# Tuning a nanobody for a site of hydrocarbon, charge and loop

The site on this STAS/SEC14 domain-containing protein from Erythrobacter posed a mixed chemical problem. Leucine and valine side chains lay alongside positively charged arginines and stretches of loop, so a binder had to accommodate oily and polar groups within one footprint. The binder here was a nanobody of 113 residues. All structures and binding effects described below came from computation, and none was measured.

Target sequence: MNSLTTRHKVSRNVETGEVYFAISGFWKLEEMQAFLRELNEAAAPIVAQRTPIRVSGEMEGFVPQDRQTGEVIRDHLMMSRKYGLQRVAIVTAPVLVKLQYRRLSQGIEVEFFDSRNEAIAWLRRP

Starting nanobody: QVQLVESGGGLVQPGRSLRLSCAASGYILGDYWVAWYRQAPGKQRELVASIDDVGGTYYADSVKGRFTISRDNGKNTVYLQMNSLKPEDTAVYYCNVPGEDYWGQGTQVTVSS

Residues are numbered sequentially along each chain, without an antibody numbering scheme. Each step applied one or more swaps to the running best, which at first was the starting nanobody.

## Step 1: Trp33 to Ile

For the Trp33 to Ile variant, predicted affinity fell relative to the running best. In the binder's CDR1 loop, Trp33 had packed against the target's Pro64, Leu96, Leu99 and Gln100, whereas the variant could not be placed reliably. Isoleucine is hydrophobic too, but probably lacked the breadth to span this patch. The swap was dropped.

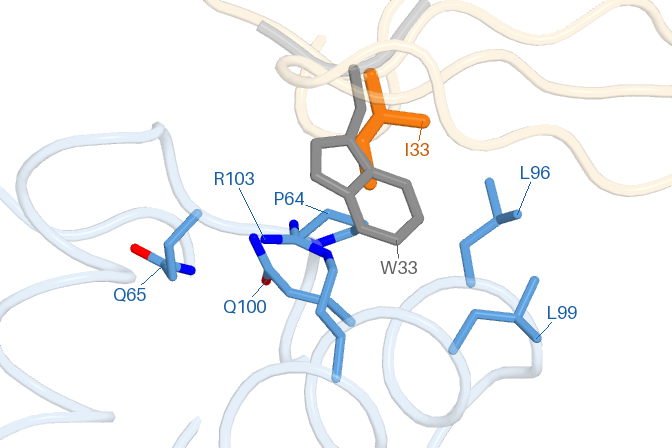
Trp33 to Ile near target Pro64, Leu96, Leu99 and Gln100, with the old side chain gray, the new one orange and target residues blue. Throughout, dashed lines are the polar contacts of just the one model drawn; some don't hold up in repeat predictions, and the text doesn't count them.

## Step 2: Asp52 to Met

Under Asp52 to Met, the modelled interface became weaker. The binder's Asp52, in CDR2, had formed a salt bridge with the target's Arg103, a pairing that neutral methionine cannot make. No dependable pose emerged, and the aspartate stayed.

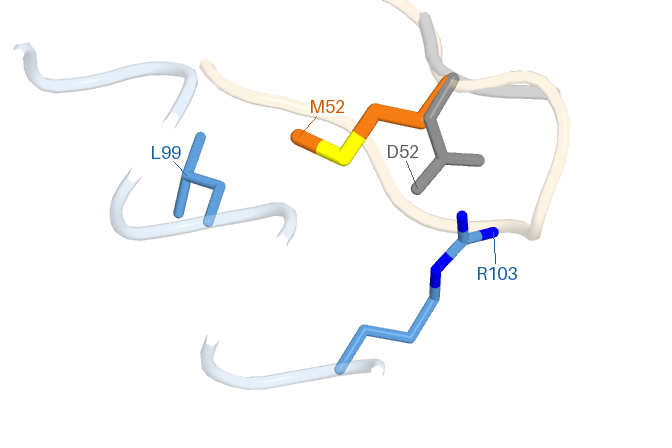
Asp52 to Met, overlaid on the earlier pose, beside target Leu99 and Arg103.

## Step 3: Trp33 to Tyr

Trp33 to Tyr, compared with the running best, produced looser predicted binding. The variant's position was uncertain, so nothing showed whether tyrosine could take over the packing on the target's Pro64 and helical leucines. Together with step 1, this suggested that the larger indole ring mattered beyond being hydrophobic or aromatic. Trp33 was retained.

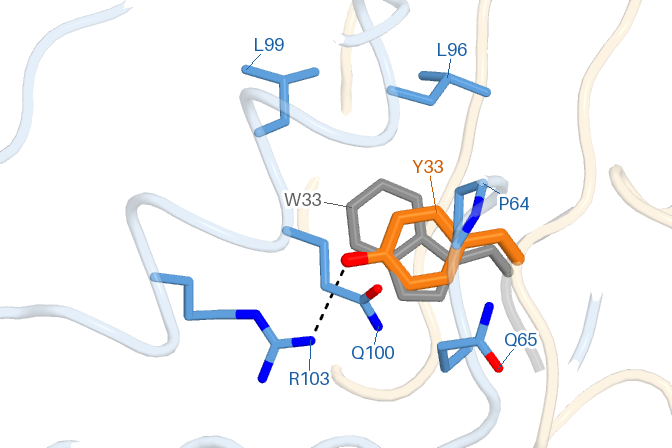
Trp33 to Tyr among target Pro64, Leu96, Leu99 and Gln100.

## Step 4: Asp53 to Ser

The model's answer for Asp53 to Ser was impaired binding. This CDR2 aspartate had packed on the target's Arg67, shared a backbone hydrogen bond with it and formed a salt bridge to Arg103. The serine variant found no convincing placement and was discarded. A negative charge between the arginines was plausibly what it lacked.

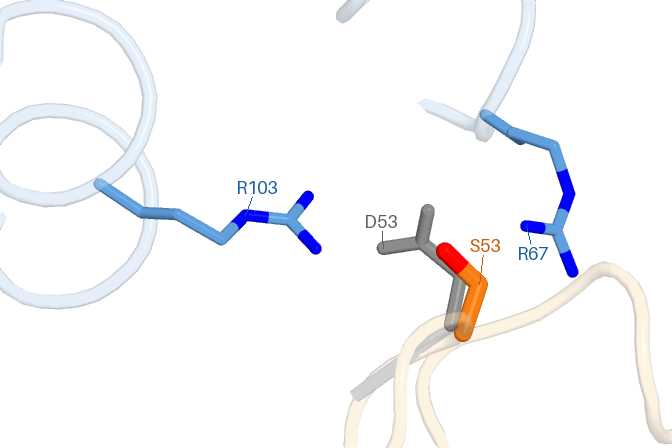
Asp53 to Ser, overlaid on the earlier pose, with target Arg67 and Arg103.

## Step 5: Tyr58 to Asp, Gly99 to Phe and Asp101 to Pro

The computed verdict on Tyr58 to Asp, Gly99 to Phe and Asp101 to Pro together was reduced binding. The binder's Tyr58, in CDR2, had rested on the target's Val95, Leu96 and Leu99. In CDR3, Gly99 had only grazed target Asn2, Leu4 and Val63, while Asp101 had hydrogen-bonded to target Ser3.

The variant had no trustworthy pose, and all three swaps were dropped. Charge against hydrocarbon, added bulk or a stiffened backbone could each have been responsible.

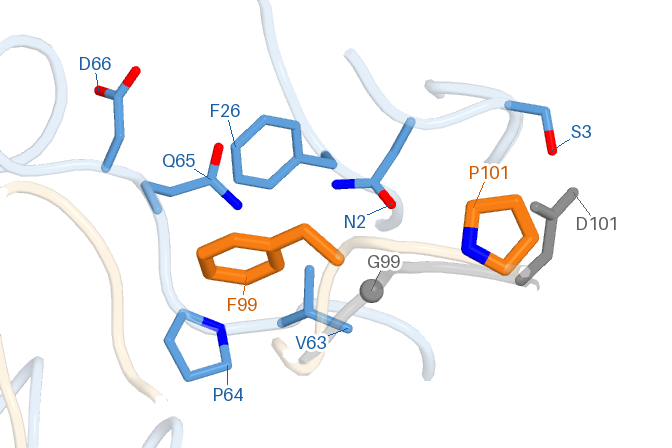
Gly99 to Phe and Asp101 to Pro, overlaid on the earlier pose, near target Asn2, Ser3, Phe26 and Val63.

## Step 6: Tyr58 to Arg

With Tyr58 to Arg, binding was expected to decrease relative to the running best. The tyrosine had covered the target's Val95, Leu96 and Leu99, and its replacement left the complex poorly defined. A flexible, charged side chain was probably a poor substitute for a flat ring on this oily surface, and it was not kept.

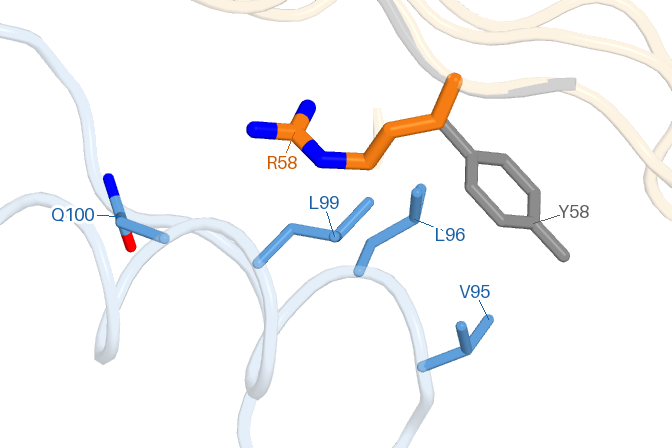
Tyr58 to Arg, overlaid on the earlier pose, facing target Val95, Leu96 and Leu99.

## Step 7: Gly30 to Asn, Asp53 to Val and Tyr58 to Leu

For the variant combining Gly30 to Asn, Asp53 to Val and Tyr58 to Leu, predicted affinity fell. The binder's Gly30, in CDR1, had made a backbone hydrogen bond to target Arg67. The other swaps removed the charge between the target's arginines and the ring over its leucines. With no reliable pose, the loss could not be apportioned, and none of the three went forward.

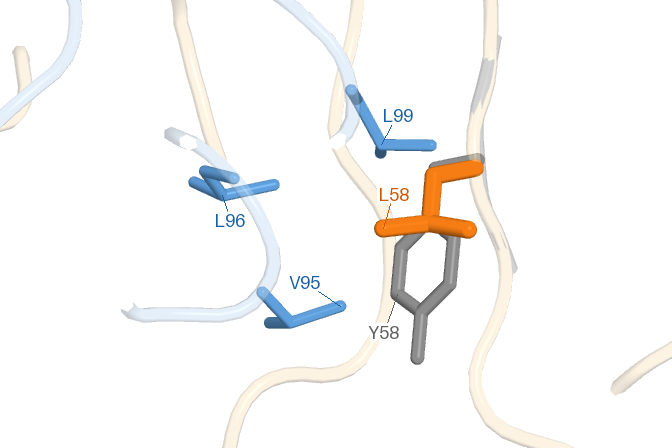
Tyr58 to Leu from this combination, overlaid on the earlier pose, with target Val95, Leu96 and Leu99.

## Step 8: Tyr58 to Leu

Under Tyr58 to Leu alone, the modelled interface became weaker. Leucine matched the hydrophobic character of the target's Val95, Leu96 and Leu99, yet the variant could not be positioned with confidence. Tyrosine's shape and reach therefore seemed to matter, and it stayed. This swap could have sufficed for the loss in step 7, although that did not clear the other two.

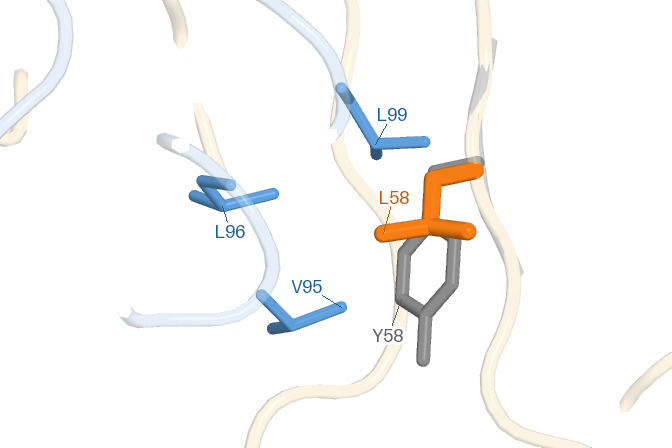
Tyr58 to Leu alone, overlaid on the earlier pose, against target Val95, Leu96 and Leu99.

## Step 9: Asp101 to Thr

Asp101 to Thr, compared with the running best, produced much tighter predicted binding. The aspartate had hydrogen-bonded to the target's Ser3. Threonine instead paired backbone to backbone with target Asn2, made a further hydrogen bond to that residue's main chain and packed on Ser3 and Leu4. The binder's Gly99 also gained a backbone-to-backbone bond with Leu4.

Threonine favors extended conformations and is easier to bury than a carboxylate, which may have helped CDR3 lie along the target's N-terminal segment. This variant became the running best.

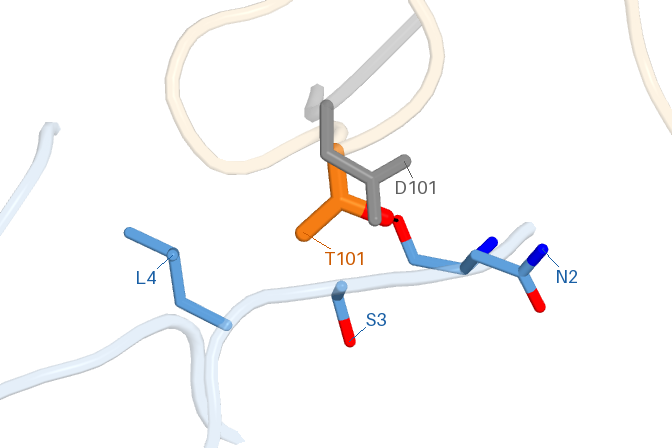
Asp101 to Thr alongside target Asn2, Ser3 and Leu4.

## Step 10: Val54 to Asp

The model's answer for Val54 to Asp was essentially unaltered binding. The CDR2 valine had packed on the target's Arg103, which the aspartate merely brushed, while the binder's Asp53 gained a salt bridge to target Arg67. These changes may have offset each other. Extra negative charge near an arginine brought no evident benefit, and Val54 remained.

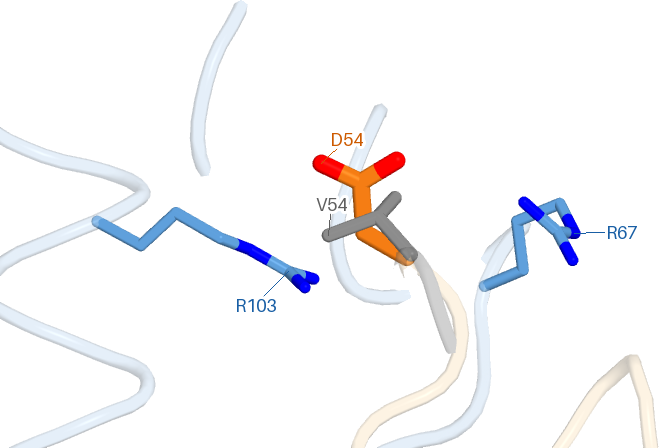
Val54 to Asp near target Arg67 and Arg103.

## Step 11: Asp31 to Ala, Asp52 to Tyr and Tyr58 to Trp

The computed verdict on Asp31 to Ala, Asp52 to Tyr and Tyr58 to Trp together was sharply reduced binding. The binder's Asp31, in CDR1, had held target Arg67 through backbone pairing and a salt bridge, and Asp52 had bridged to Arg103. Both charges were removed while the ring at position 58 grew, and no credible pose resulted. Step 2 made the loss of Asp52 a suspect, without proving it the cause. The set was discarded.

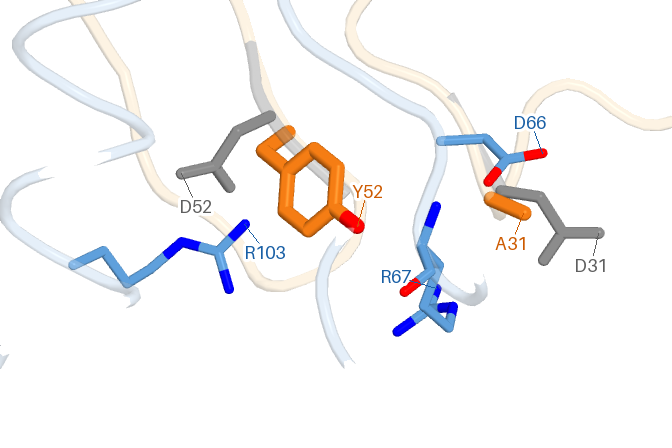
Asp52 to Tyr and Asp31 to Ala, overlaid on the earlier pose, with target Asp66, Arg67 and Arg103.

## Step 12: Asp31 to Ser

With Asp31 to Ser, binding was expected to stay about level with the running best. Serine kept the backbone pairing with the target's Arg67 but lost the salt bridge, and the binder's Asp53 formed one with that arginine instead. The charge at position 31 thus appeared dispensable, perhaps because Asp53 compensated. The running best did not change.

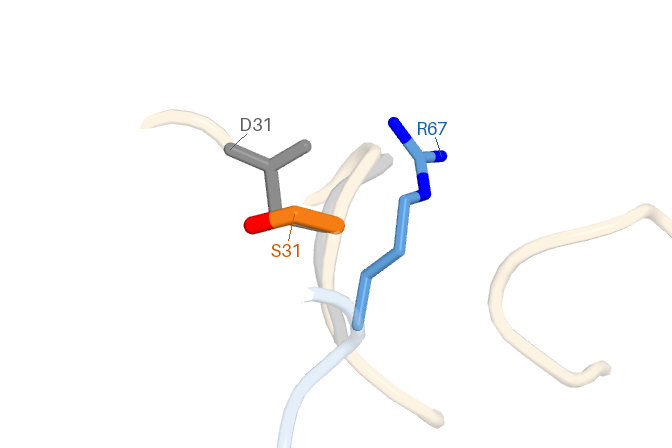
Asp31 to Ser next to target Arg67.

## Step 13: Glu100 to His

For the Glu100 to His variant, predicted affinity rose. The binder's Glu100, in CDR3, had hydrogen-bonded to the backbone of target Asn2. Histidine packed on target Met1 instead, while the binder's Tyr32 lost its own contact with Met1. A largely neutral ring may have suited this spot better than a carboxylate, though the exchange of contacts did not clearly explain the gain. His100 joined Thr101 in the running best.

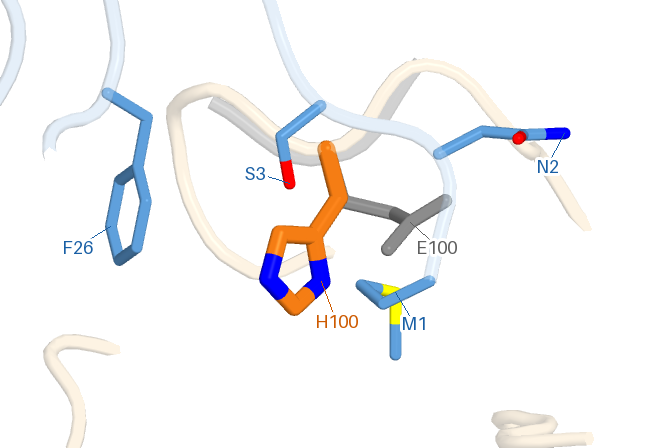
Glu100 to His near target Met1, Asn2, Ser3 and Phe26.

## Step 14: Gly99 to Asp

Under Gly99 to Asp, the modelled interface became much weaker. The binder's glycine had paired with the backbone of target Leu4, whereas aspartate packed on target Phe26. The binder's Pro98 gained contact with target Val63, but Thr101 lost its hydrogen bonds to Asn2 and Tyr58 lost its packing on Leu96.

A side chain here seemed to push CDR3 out of its backbone pairing, a reading also compatible with the phenylalanine in step 5. Gly99 was retained.

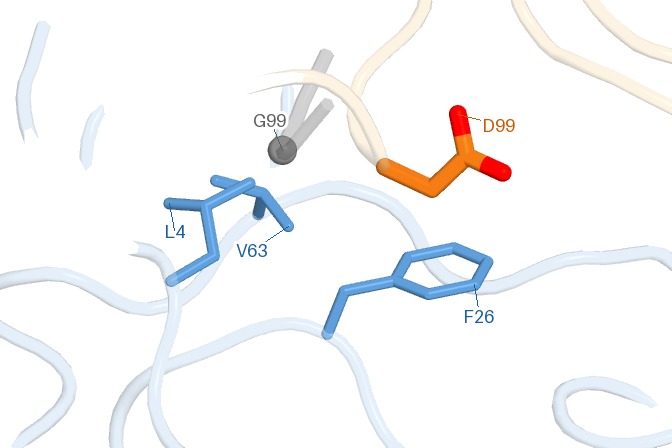
Gly99 to Asp among target Leu4, Phe26 and Val63.

## Step 15: Ile28 to Ser, Gly30 to Ser and Asp31 to Ser

Ile28 to Ser, Gly30 to Ser and Asp31 to Ser together produced tighter predicted binding than the running best. Within CDR1, position 28 had no lasting target contact before or after, and Ser30 preserved the backbone hydrogen bond to target Arg67. Ser31 kept its backbone pairing and packed on that arginine, whose salt bridge passed from the binder's Asp31 to Asp53.

The same handover had brought no gain in step 12, so it was unlikely to be the whole explanation. No single swap could be credited, and all three were carried forward.

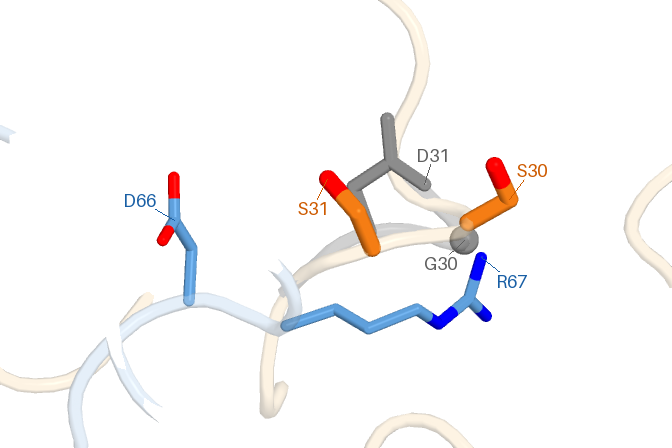
Asp31 to Ser and Gly30 to Ser beside target Asp66 and Arg67.

## Step 16: Asp52 to Lys

The model's answer for Asp52 to Lys was severely impaired binding. The swap put a positive charge where the binder's aspartate had paired with target Arg103, and no well-supported pose was found. Loss of the salt bridge, common to every replacement tried here, was probably compounded by repulsion. Asp52 stayed.

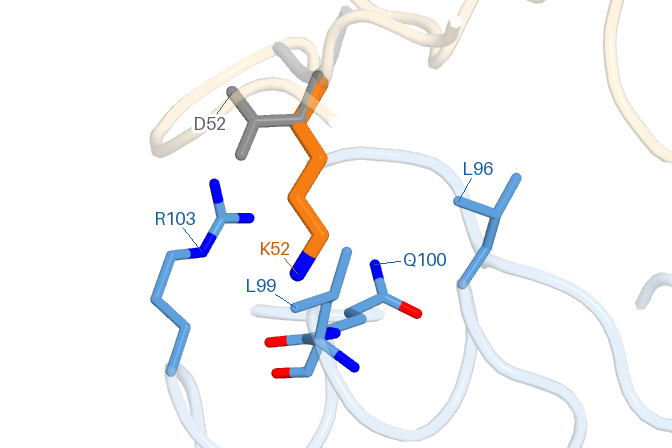
Asp52 to Lys, overlaid on the earlier pose, near target Leu96, Leu99, Gln100 and Arg103.

## The resulting design

The best design overall came from step 15 and carried Ile28 to Ser, Gly30 to Ser, Asp31 to Ser, Glu100 to His and Asp101 to Thr. It was predicted to bind far better than the start, with a confidently modelled interface.

Final nanobody: QVQLVESGGGLVQPGRSLRLSCAASGYSLSSYWVAWYRQAPGKQRELVASIDDVGGTYYADSVKGRFTISRDNGKNTVYLQMNSLKPEDTAVYYCNVPGHTYWGQGTQVTVSS

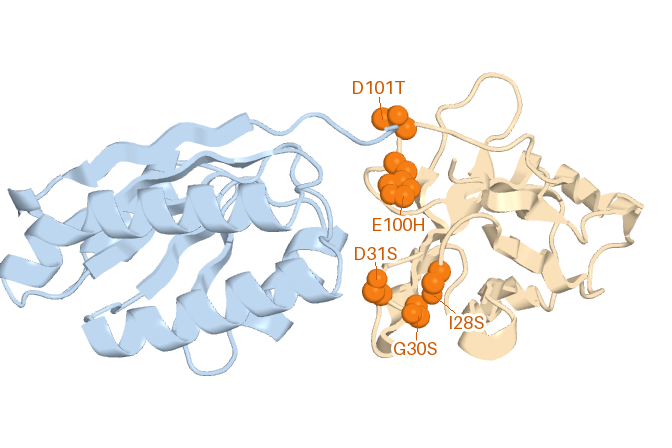
The whole final complex, with the target pale blue, the binder pale orange and side chains that differ from the start as orange spheres.

## What this target wants from a binder

Over the target's patch of Pro64, Val95, Leu96 and Leu99, the predictions favored broad aromatic side chains, specifically the binder's Trp33 and Tyr58. Smaller replacements at either position, or a charged one at 58, fared worse.

Facing the target's Arg103 and Arg67, they favored aspartates at binder positions 52 and 53, with charge reversal at 52 especially costly. Acidity was not rewarded everywhere: it added nothing at 54, and serines at 30 and 31 maintained the backbone bonds to Arg67.

Along the target's N-terminal segment, the predictions favored backbone pairing, with glycine at binder position 99 and threonine at 101, the source of the largest gain. Histidine was preferred at 100, although its contact with target Met1 was not evident in the final model. Carboxylates at these three positions were best avoided.